# A nanobody against corrinoid adenosyltransferase

A tryptophan, set in a helix among alanines and glutamates, is the landmark of this site on corrinoid adenosyltransferase.

Target: MTVNLTRIYTKLGDGGETHLGDMSRVPKTHPRIEAYGAVDELNAQLGVTLTVAGLPEAYAAWLRRVQNDLFDVGADLAVPHGGDRDRLRVHAGYTTWLEQACDEVNAGLAPLKSFVLPGGTPAAAHLHVARTVCRRAERRALGVDDGNPEVVRYLNRLSDLLFILSRGANGGDEPLWEPGASHQPPPPGAQDS

Starting nanobody: DVQLQASGGGSVQAGGSLRLSCVASQNIFERSSSGWYRQVPGSQRERVALIHGSLTEYAGSVEGRFTISRDNAKNSIYLQMNNLKPEDSAVYYCRAEKGGVYWGQGTQVTVSS

Co-folded model of the target and the binder:
Amino acid sequence: MTVNLTRIYTKLGDGGETHLGDMSRVPKTHPRIEAYGAVDELNAQLGVTLTVAGLPEAYAAWLRRVQNDLFDVGADLAVPHGGDRDRLRVHAGYTTWLEQACDEVNAGLAPLKSFVLPGGTPAAAHLHVARTVCRRAERRALGVDDGNPEVVRYLNRLSDLLFILSRGANGGDEPLWEPGASHQPPPPGAQDS
Amino acid sequence: DVQLQASGGGSVQAGGSLRLSCVASQNIFERSSSGWYRQVPGSQRERVALIHGSLTEYAGSVEGRFTISRDNAKNSIYLQMNNLKPEDSAVYYCRAEKGGVYWGQGTQVTVSS
């Protein structure tokens, strides 16, 4: 089906309601709308990440694929799972591909000795923002009754990929948390000197 | 200082095949993002194929006809180009990303109809 987008806005949503993919009307605060909106925000954040200098070309290609797959995730969230008519649904293959990408990048990274501080290169920093937005989208998807469980699995694994890509974007030399560093007590004996 | 040397270009009739090679002066292709790009005079350089570990990506115009591969023992990546079309005529460049961005000098591919 070809979509003609010649009208950018309507007033149908001004009263705080919108439509689900099955044409029913719901409040804009409906759990499905919240989840869909979080996925939309995540996808926009990936778009920001794609504009950043220094993002490796392979990561950029993978994130563009993810952006397309996130449209499939959004469409799945908009329609109750298990309805009378099958629609495009997220399946296990979406997550399997994410796992392959995680494995390929992770194989070149050293084990972590502490938690990662979110930051580093501009690309790594944006990947971390995208990661946290993805985790919020996952939490919102968990709140959707009768949702497709493959959507939640996908978002969970995507957050793992975004974390691993952030490590790769830092060359494996990411900033690490040093617990209590700003308040470390002096070594024994130093205070008595 | 990493140097990349691309070779294997030449002239071929439509439907033919060529295999491009890119040799690095040191081990740069293992566990890095590497690939082939091409440029027609007057146009921007476009991505043809990428490889990172076992994952590959291809431009839509070459998918199914081109195959990128890597040989870590020879510090090399390759582009096998089958069923070549006149539209594939360009200068082909290899590229590697590992701590920085490195480009080969390019090798000319010419496909006659």

The structures here are computed, and every effect on binding is a model's judgment of a predicted interface, with nothing measured. Numbering runs sequentially along each chain, without an antibody scheme.

Each round makes one or more swaps in the parent, the best design so far. Swaps always name binder residues. Both chains have an E57, so watch whose it is.

## CDR2 and the target's helices

Q: In round 1, is L55→N, in CDR2, predicted to bind the target more tightly than the parent?

A: No, predicted binding is far weaker. Binder L55 lies against target W62, Q100, A101 and E104, while the variant has no reliable pose. Asparagine is about leucine's size but polar, so the loss probably reflects a need for nonpolar contact.

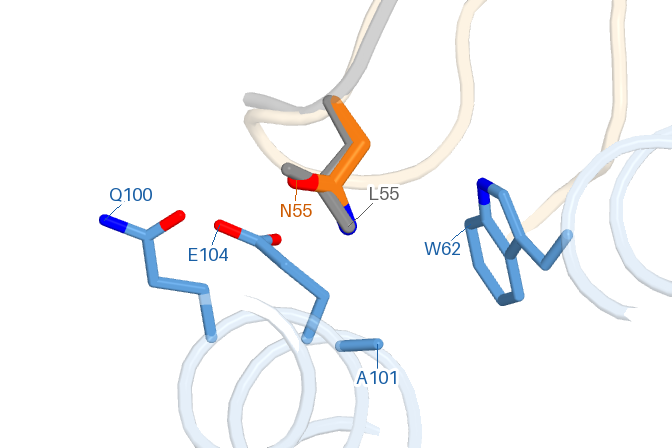
L55→N overlaid on the parent's pose near target W62, Q100, A101 and E104, with the old side chain gray, the new one orange and target residues blue. In every panel, a dashed line is a polar contact in that particular model; the text counts only contacts that most of the models share.

Q: Does round 2, S54→K with L55→S, improve on the parent?

A: No, it is a large predicted step backward. Binder S54 hydrogen-bonds to target E104 through both backbone and side chain. Lysine could in principle pair with that glutamate, but serine removes much of leucine's nonpolar surface, and no convincing pose emerges. Neither swap can be blamed alone.

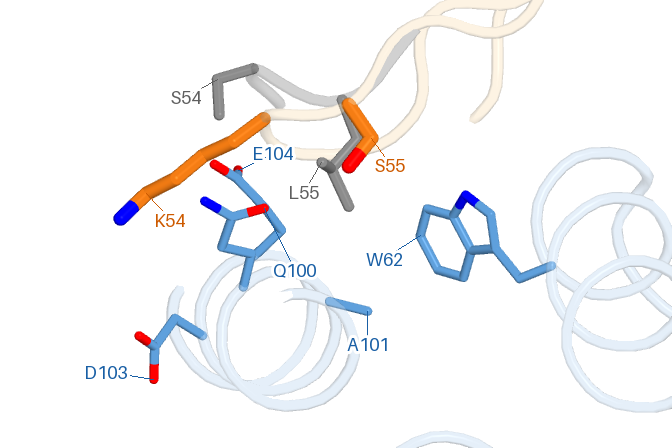
S54→K and L55→S overlaid on the parent's pose near target W62, Q100 and E104.

Q: Would round 3's L55→W make a better binder?

A: No, it is predicted to be a poorer one. Leucine's packing gives way to an uncertain pose. Tryptophan is hydrophobic too, but its broad, rigid rings may fit badly between target W62 and A101.

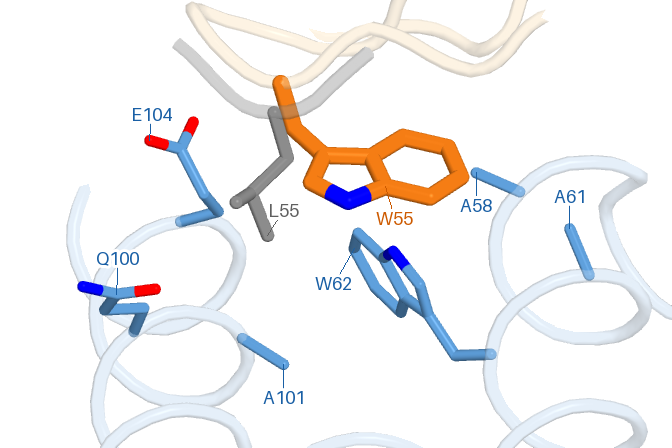
L55→W near target W62, Q100, A101 and E104.

Q: In round 4, do L50→T and L55→I together tighten predicted binding?

A: No, it is much weaker. Binder L50, also in CDR2, rests on target E57, and threonine is smaller and more polar. Isoleucine keeps position 55 nonpolar but branches closer to the backbone. The model finds no dependable pose, and this round cannot separate the two effects.

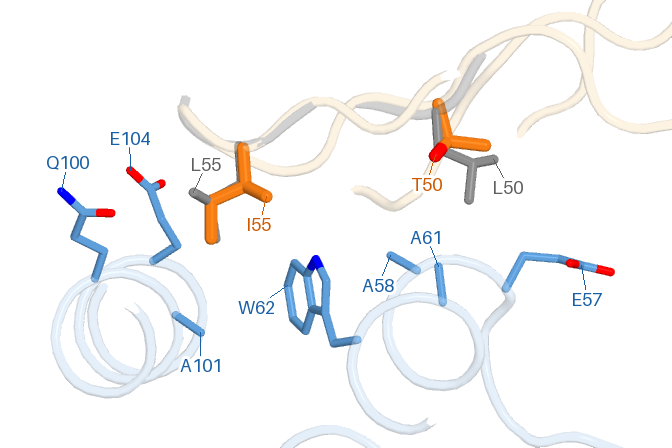
L50→T and L55→I overlaid on the parent's pose near target E57, A58, W62 and A101.

Q: Is round 5, G53→R in CDR2 with R95→Y in CDR3, an improvement?

A: No, the prediction is a big setback, with no settled pose. Binder G53 only grazes target E104, and binder R95 only grazes target E57, so these contacts explain little. Losing glycine's flexibility or moving a positive charge could each matter.

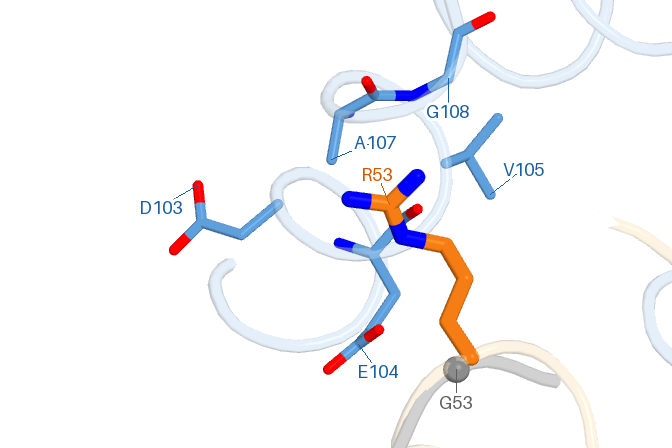
G53→R overlaid on the parent's pose near target D103, E104 and V105.

## CDR1 and CDR3 near target P56 and A58

Q: Is round 6's S33→G, in CDR1, a better binder than the parent?

A: Yes, it is predicted to be better, and it becomes the parent. Serine merely brushes target A58, and glycine makes no lasting contact, but binder H52 now settles against A58. Removing the side chain may give that ring room to approach.

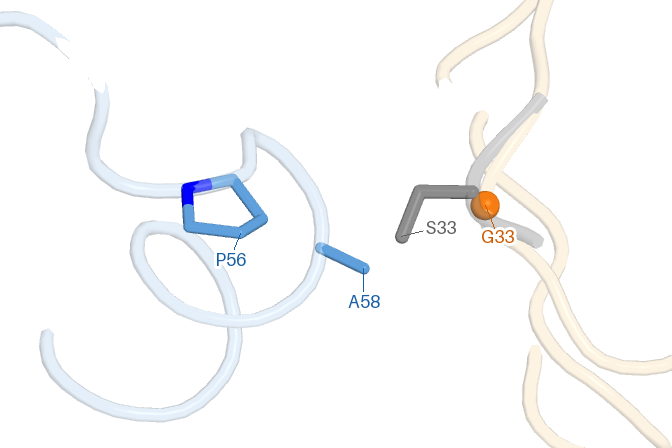
S33→G near target P56 and A58.

Q: In round 7, does E97→H, in CDR3, bind more tightly?

A: No, computed binding is far weaker. Binder E97 lies against target P56 and E57 and hydrogen-bonds to the latter's backbone. With histidine, the pose becomes unreliable. A carboxylate is a good acceptor for a backbone NH, and histidine probably cannot reproduce that geometry.

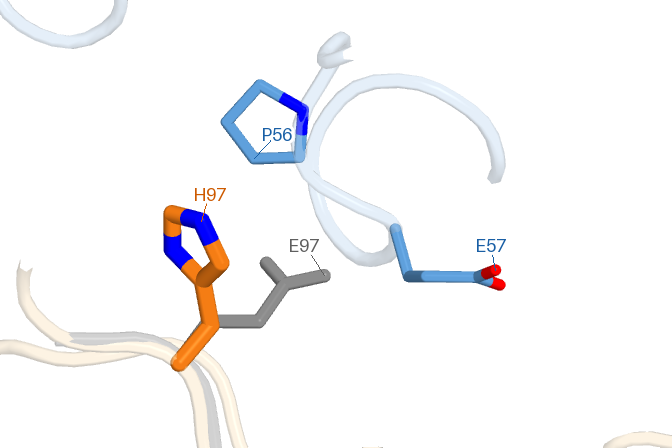
E97→H overlaid on the parent's pose near target P56 and E57.

## The surface around target W62

Q: Does round 8's H52→F, in CDR2, improve on the parent?

A: Yes, it is a predicted improvement and is carried forward. Phenylalanine keeps histidine's contacts with target A58, W62 and V105 and also reaches E104. A larger, nonpolar ring plausibly suits this mostly hydrophobic patch. Binder framework residue R47 also gains a salt bridge to target E57, which may contribute.

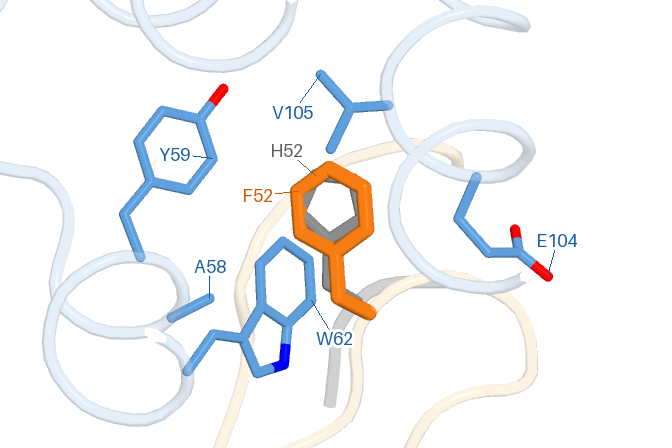
H52→F near target A58, W62, E104 and V105.

Q: Would L55→Y, in round 9, make a better binder?

A: No, a poorer one is predicted. Tyrosine keeps target W62 but loses Q100, A101 and E104, and binder E57 comes away from W62. New contacts, binder F52 with target Y59 and binder E97 with target E57, apparently do not compensate. As with tryptophan, the ring seems to be the wrong shape.

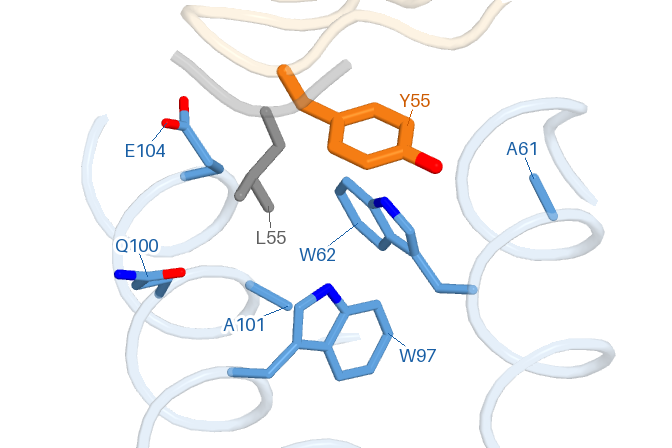
L55→Y near target W62, Q100, A101 and E104.

Q: In round 10, does L55→I alone bind more tightly?

A: No, predicted binding is essentially unchanged, so the parent keeps leucine. Isoleucine touches the same target W62, Q100, A101 and E104, and binder S54 adds a hydrogen bond to Q100. This casts suspicion on L50→T in round 4, although the parent has changed since then.

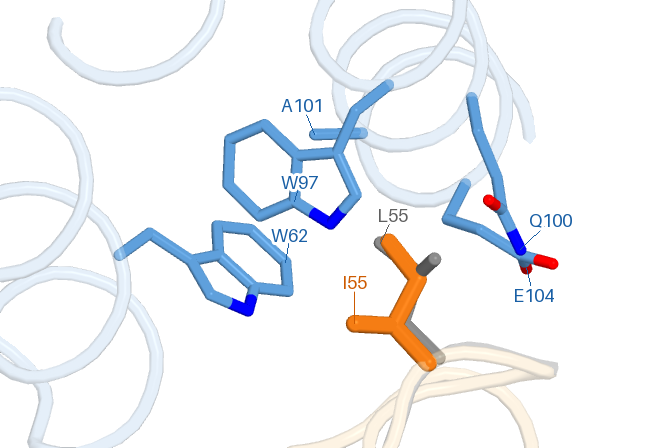
L55→I near target W62, Q100, A101 and E104.

Q: Is round 11's L55→R an improvement?

A: No, it is a large step backward in the prediction. Arginine keeps target W62, A101 and E104, loses Q100, and reaches W97, hydrogen-bonding to its backbone. Binder E97 also gains contact with target E57. The contacts alone do not explain the drop, but partly burying a charge where leucine sat may be costly.

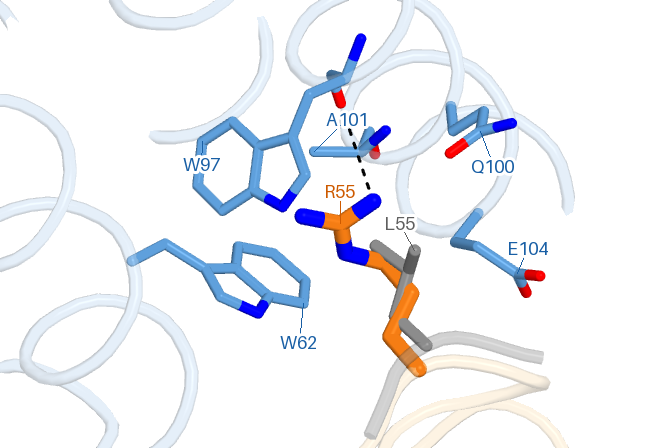
L55→R near target W62, W97, A101 and E104.

## CDR1 and the length of CDR2

Q: Do round 12's R31→H in CDR1 and E57→V in CDR2 make a better binder?

A: Yes, the pair is predicted to be better, and both swaps join the parent. Binder R31 by now only skims target A107 and G108, whereas histidine sits against them. At binder position 57, glutamate's contact with target W62 gives way to valine's with A61. Compact side chains may suit these small target residues, though neither swap is tested alone.

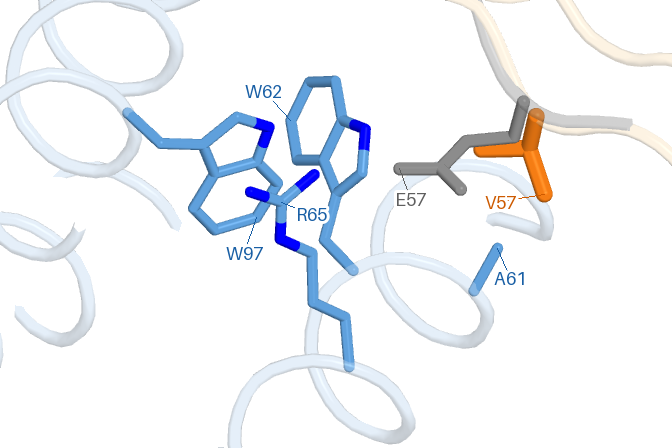
E57→V near target A61 and W62.

Q: In round 13, does L55→G tighten binding?

A: No, it is predicted to be far weaker, and the model cannot place the binder with confidence. Glycine offers nothing to replace leucine's packing on target W62, Q100, A101 and E104, and it may also loosen the loop.

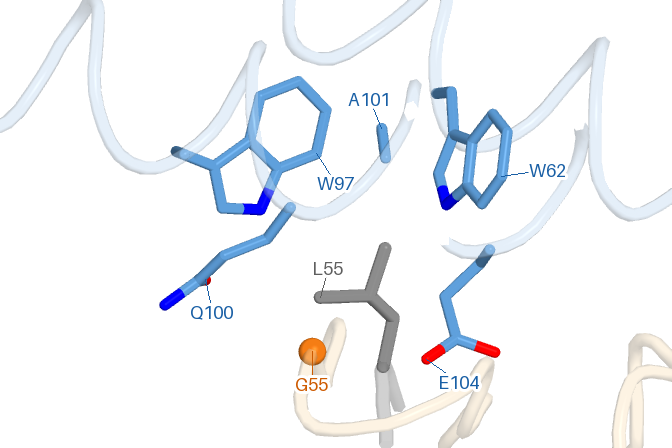
L55→G near target W62, Q100, A101 and E104.

Q: Does round 14, H31→Y with F52→L, improve on the parent?

A: No, it is a major predicted setback, without a trustworthy pose. Tyrosine might crowd target A107 and G108, where histidine fits. Leucine might cover target A58, W62, E104 and V105 less well than phenylalanine's flat ring. Either or both could be responsible.

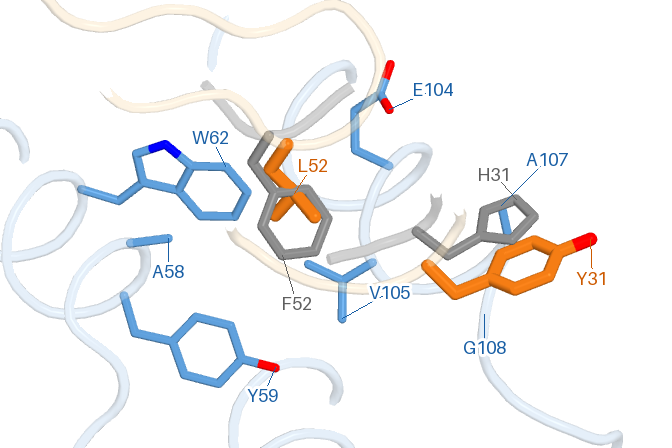
H31→Y and F52→L near target A58, W62, V105, A107 and G108.

Q: Would round 15's L50→K be the better binder?

A: No, it is predicted to be much poorer. Binder L50 now only lightly touches target E57, A58 and A61, yet lysine leaves the pose unresolved, despite the nearby glutamate. The position may need to stay nonpolar, perhaps to support neighbouring binder residues.

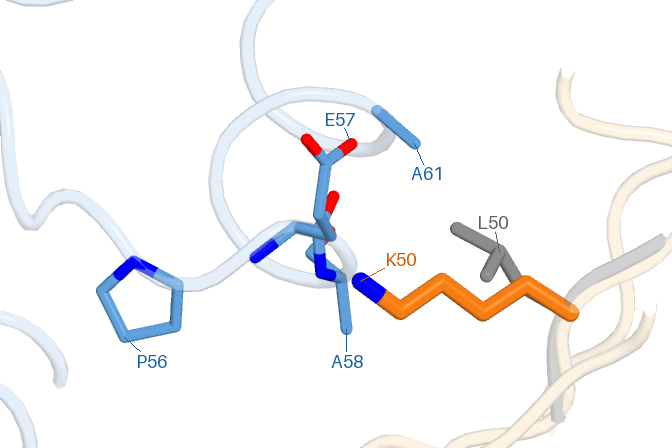
L50→K overlaid on the parent's pose near target E57, A58 and A61.

Q: In round 16, does S54→N bind more tightly?

A: No, computed binding is about the same, and serine stays. Asparagine makes the same backbone and side-chain hydrogen bonds to target E104, so either small donor appears to serve.

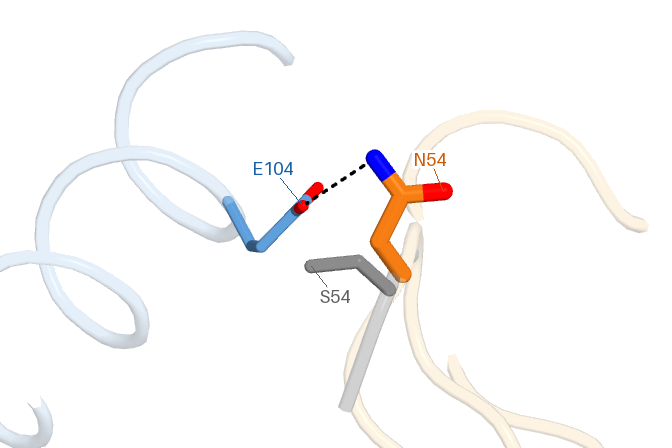
S54→N beside target E104.

Q: Is round 17's L50→I an improvement?

A: No, it is predicted to be on par, and leucine stays. Isoleucine rests more firmly on target E57 and A58 without a clear benefit. Set beside the lysine and threonine variants, this suggests that nonpolar character matters more here than closer contact.

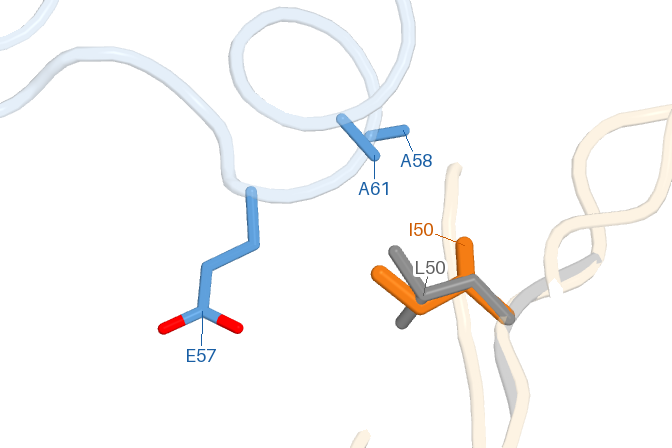
L50→I near target E57, A58 and A61.

## The whole interface

The best design comes from round 12 and carries R31→H, S33→G, H52→F and E57→V. It is predicted to bind far better than the starting nanobody, with a confidently modelled interface.

Final nanobody: DVQLQASGGGSVQAGGSLRLSCVASQNIFEHSGSGWYRQVPGSQRERVALIFGSLTVYAGSVEGRFTISRDNAKNSIYLQMNNLKPEDSAVYYCRAEKGGVYWGQGTQVTVSS

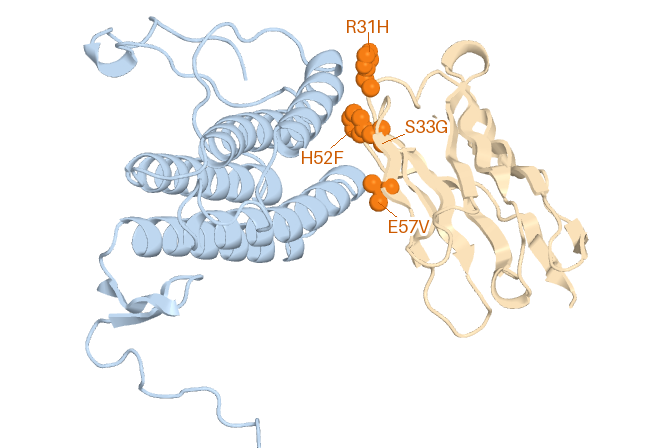
The final complex, with the target pale blue, the binder pale orange and the side chains that differ from the start shown as orange spheres.

The predictions favor a nonpolar centre in CDR2. Binder position 55 suits leucine or isoleucine against target W62, Q100, A101 and E104. Position 52 suits phenylalanine over target A58, W62, E104 and V105, with glycine at binder 33 apparently leaving it room. Position 50 accepts leucine or isoleucine.

Around this centre, they favor serine or asparagine at binder 54 to hydrogen-bond with target E104, and glutamate at binder 97 to meet target P56 and the backbone of target E57, a residue that binder R95 also touches. Binder H31 on target A107 and G108 and binder V57 on target A61 are supported only as a pair. Binder R47 ends up near the like-charged target R64, a possible liability that no round tests.

The predictions argue against aromatic, polar, charged or absent side chains at binder 55, lysine at 50 and histidine at 97. Swaps that bring a positive charge near the target's glutamates show no predicted benefit here, while keeping the nonpolar fit and the existing hydrogen bonds is consistently favored.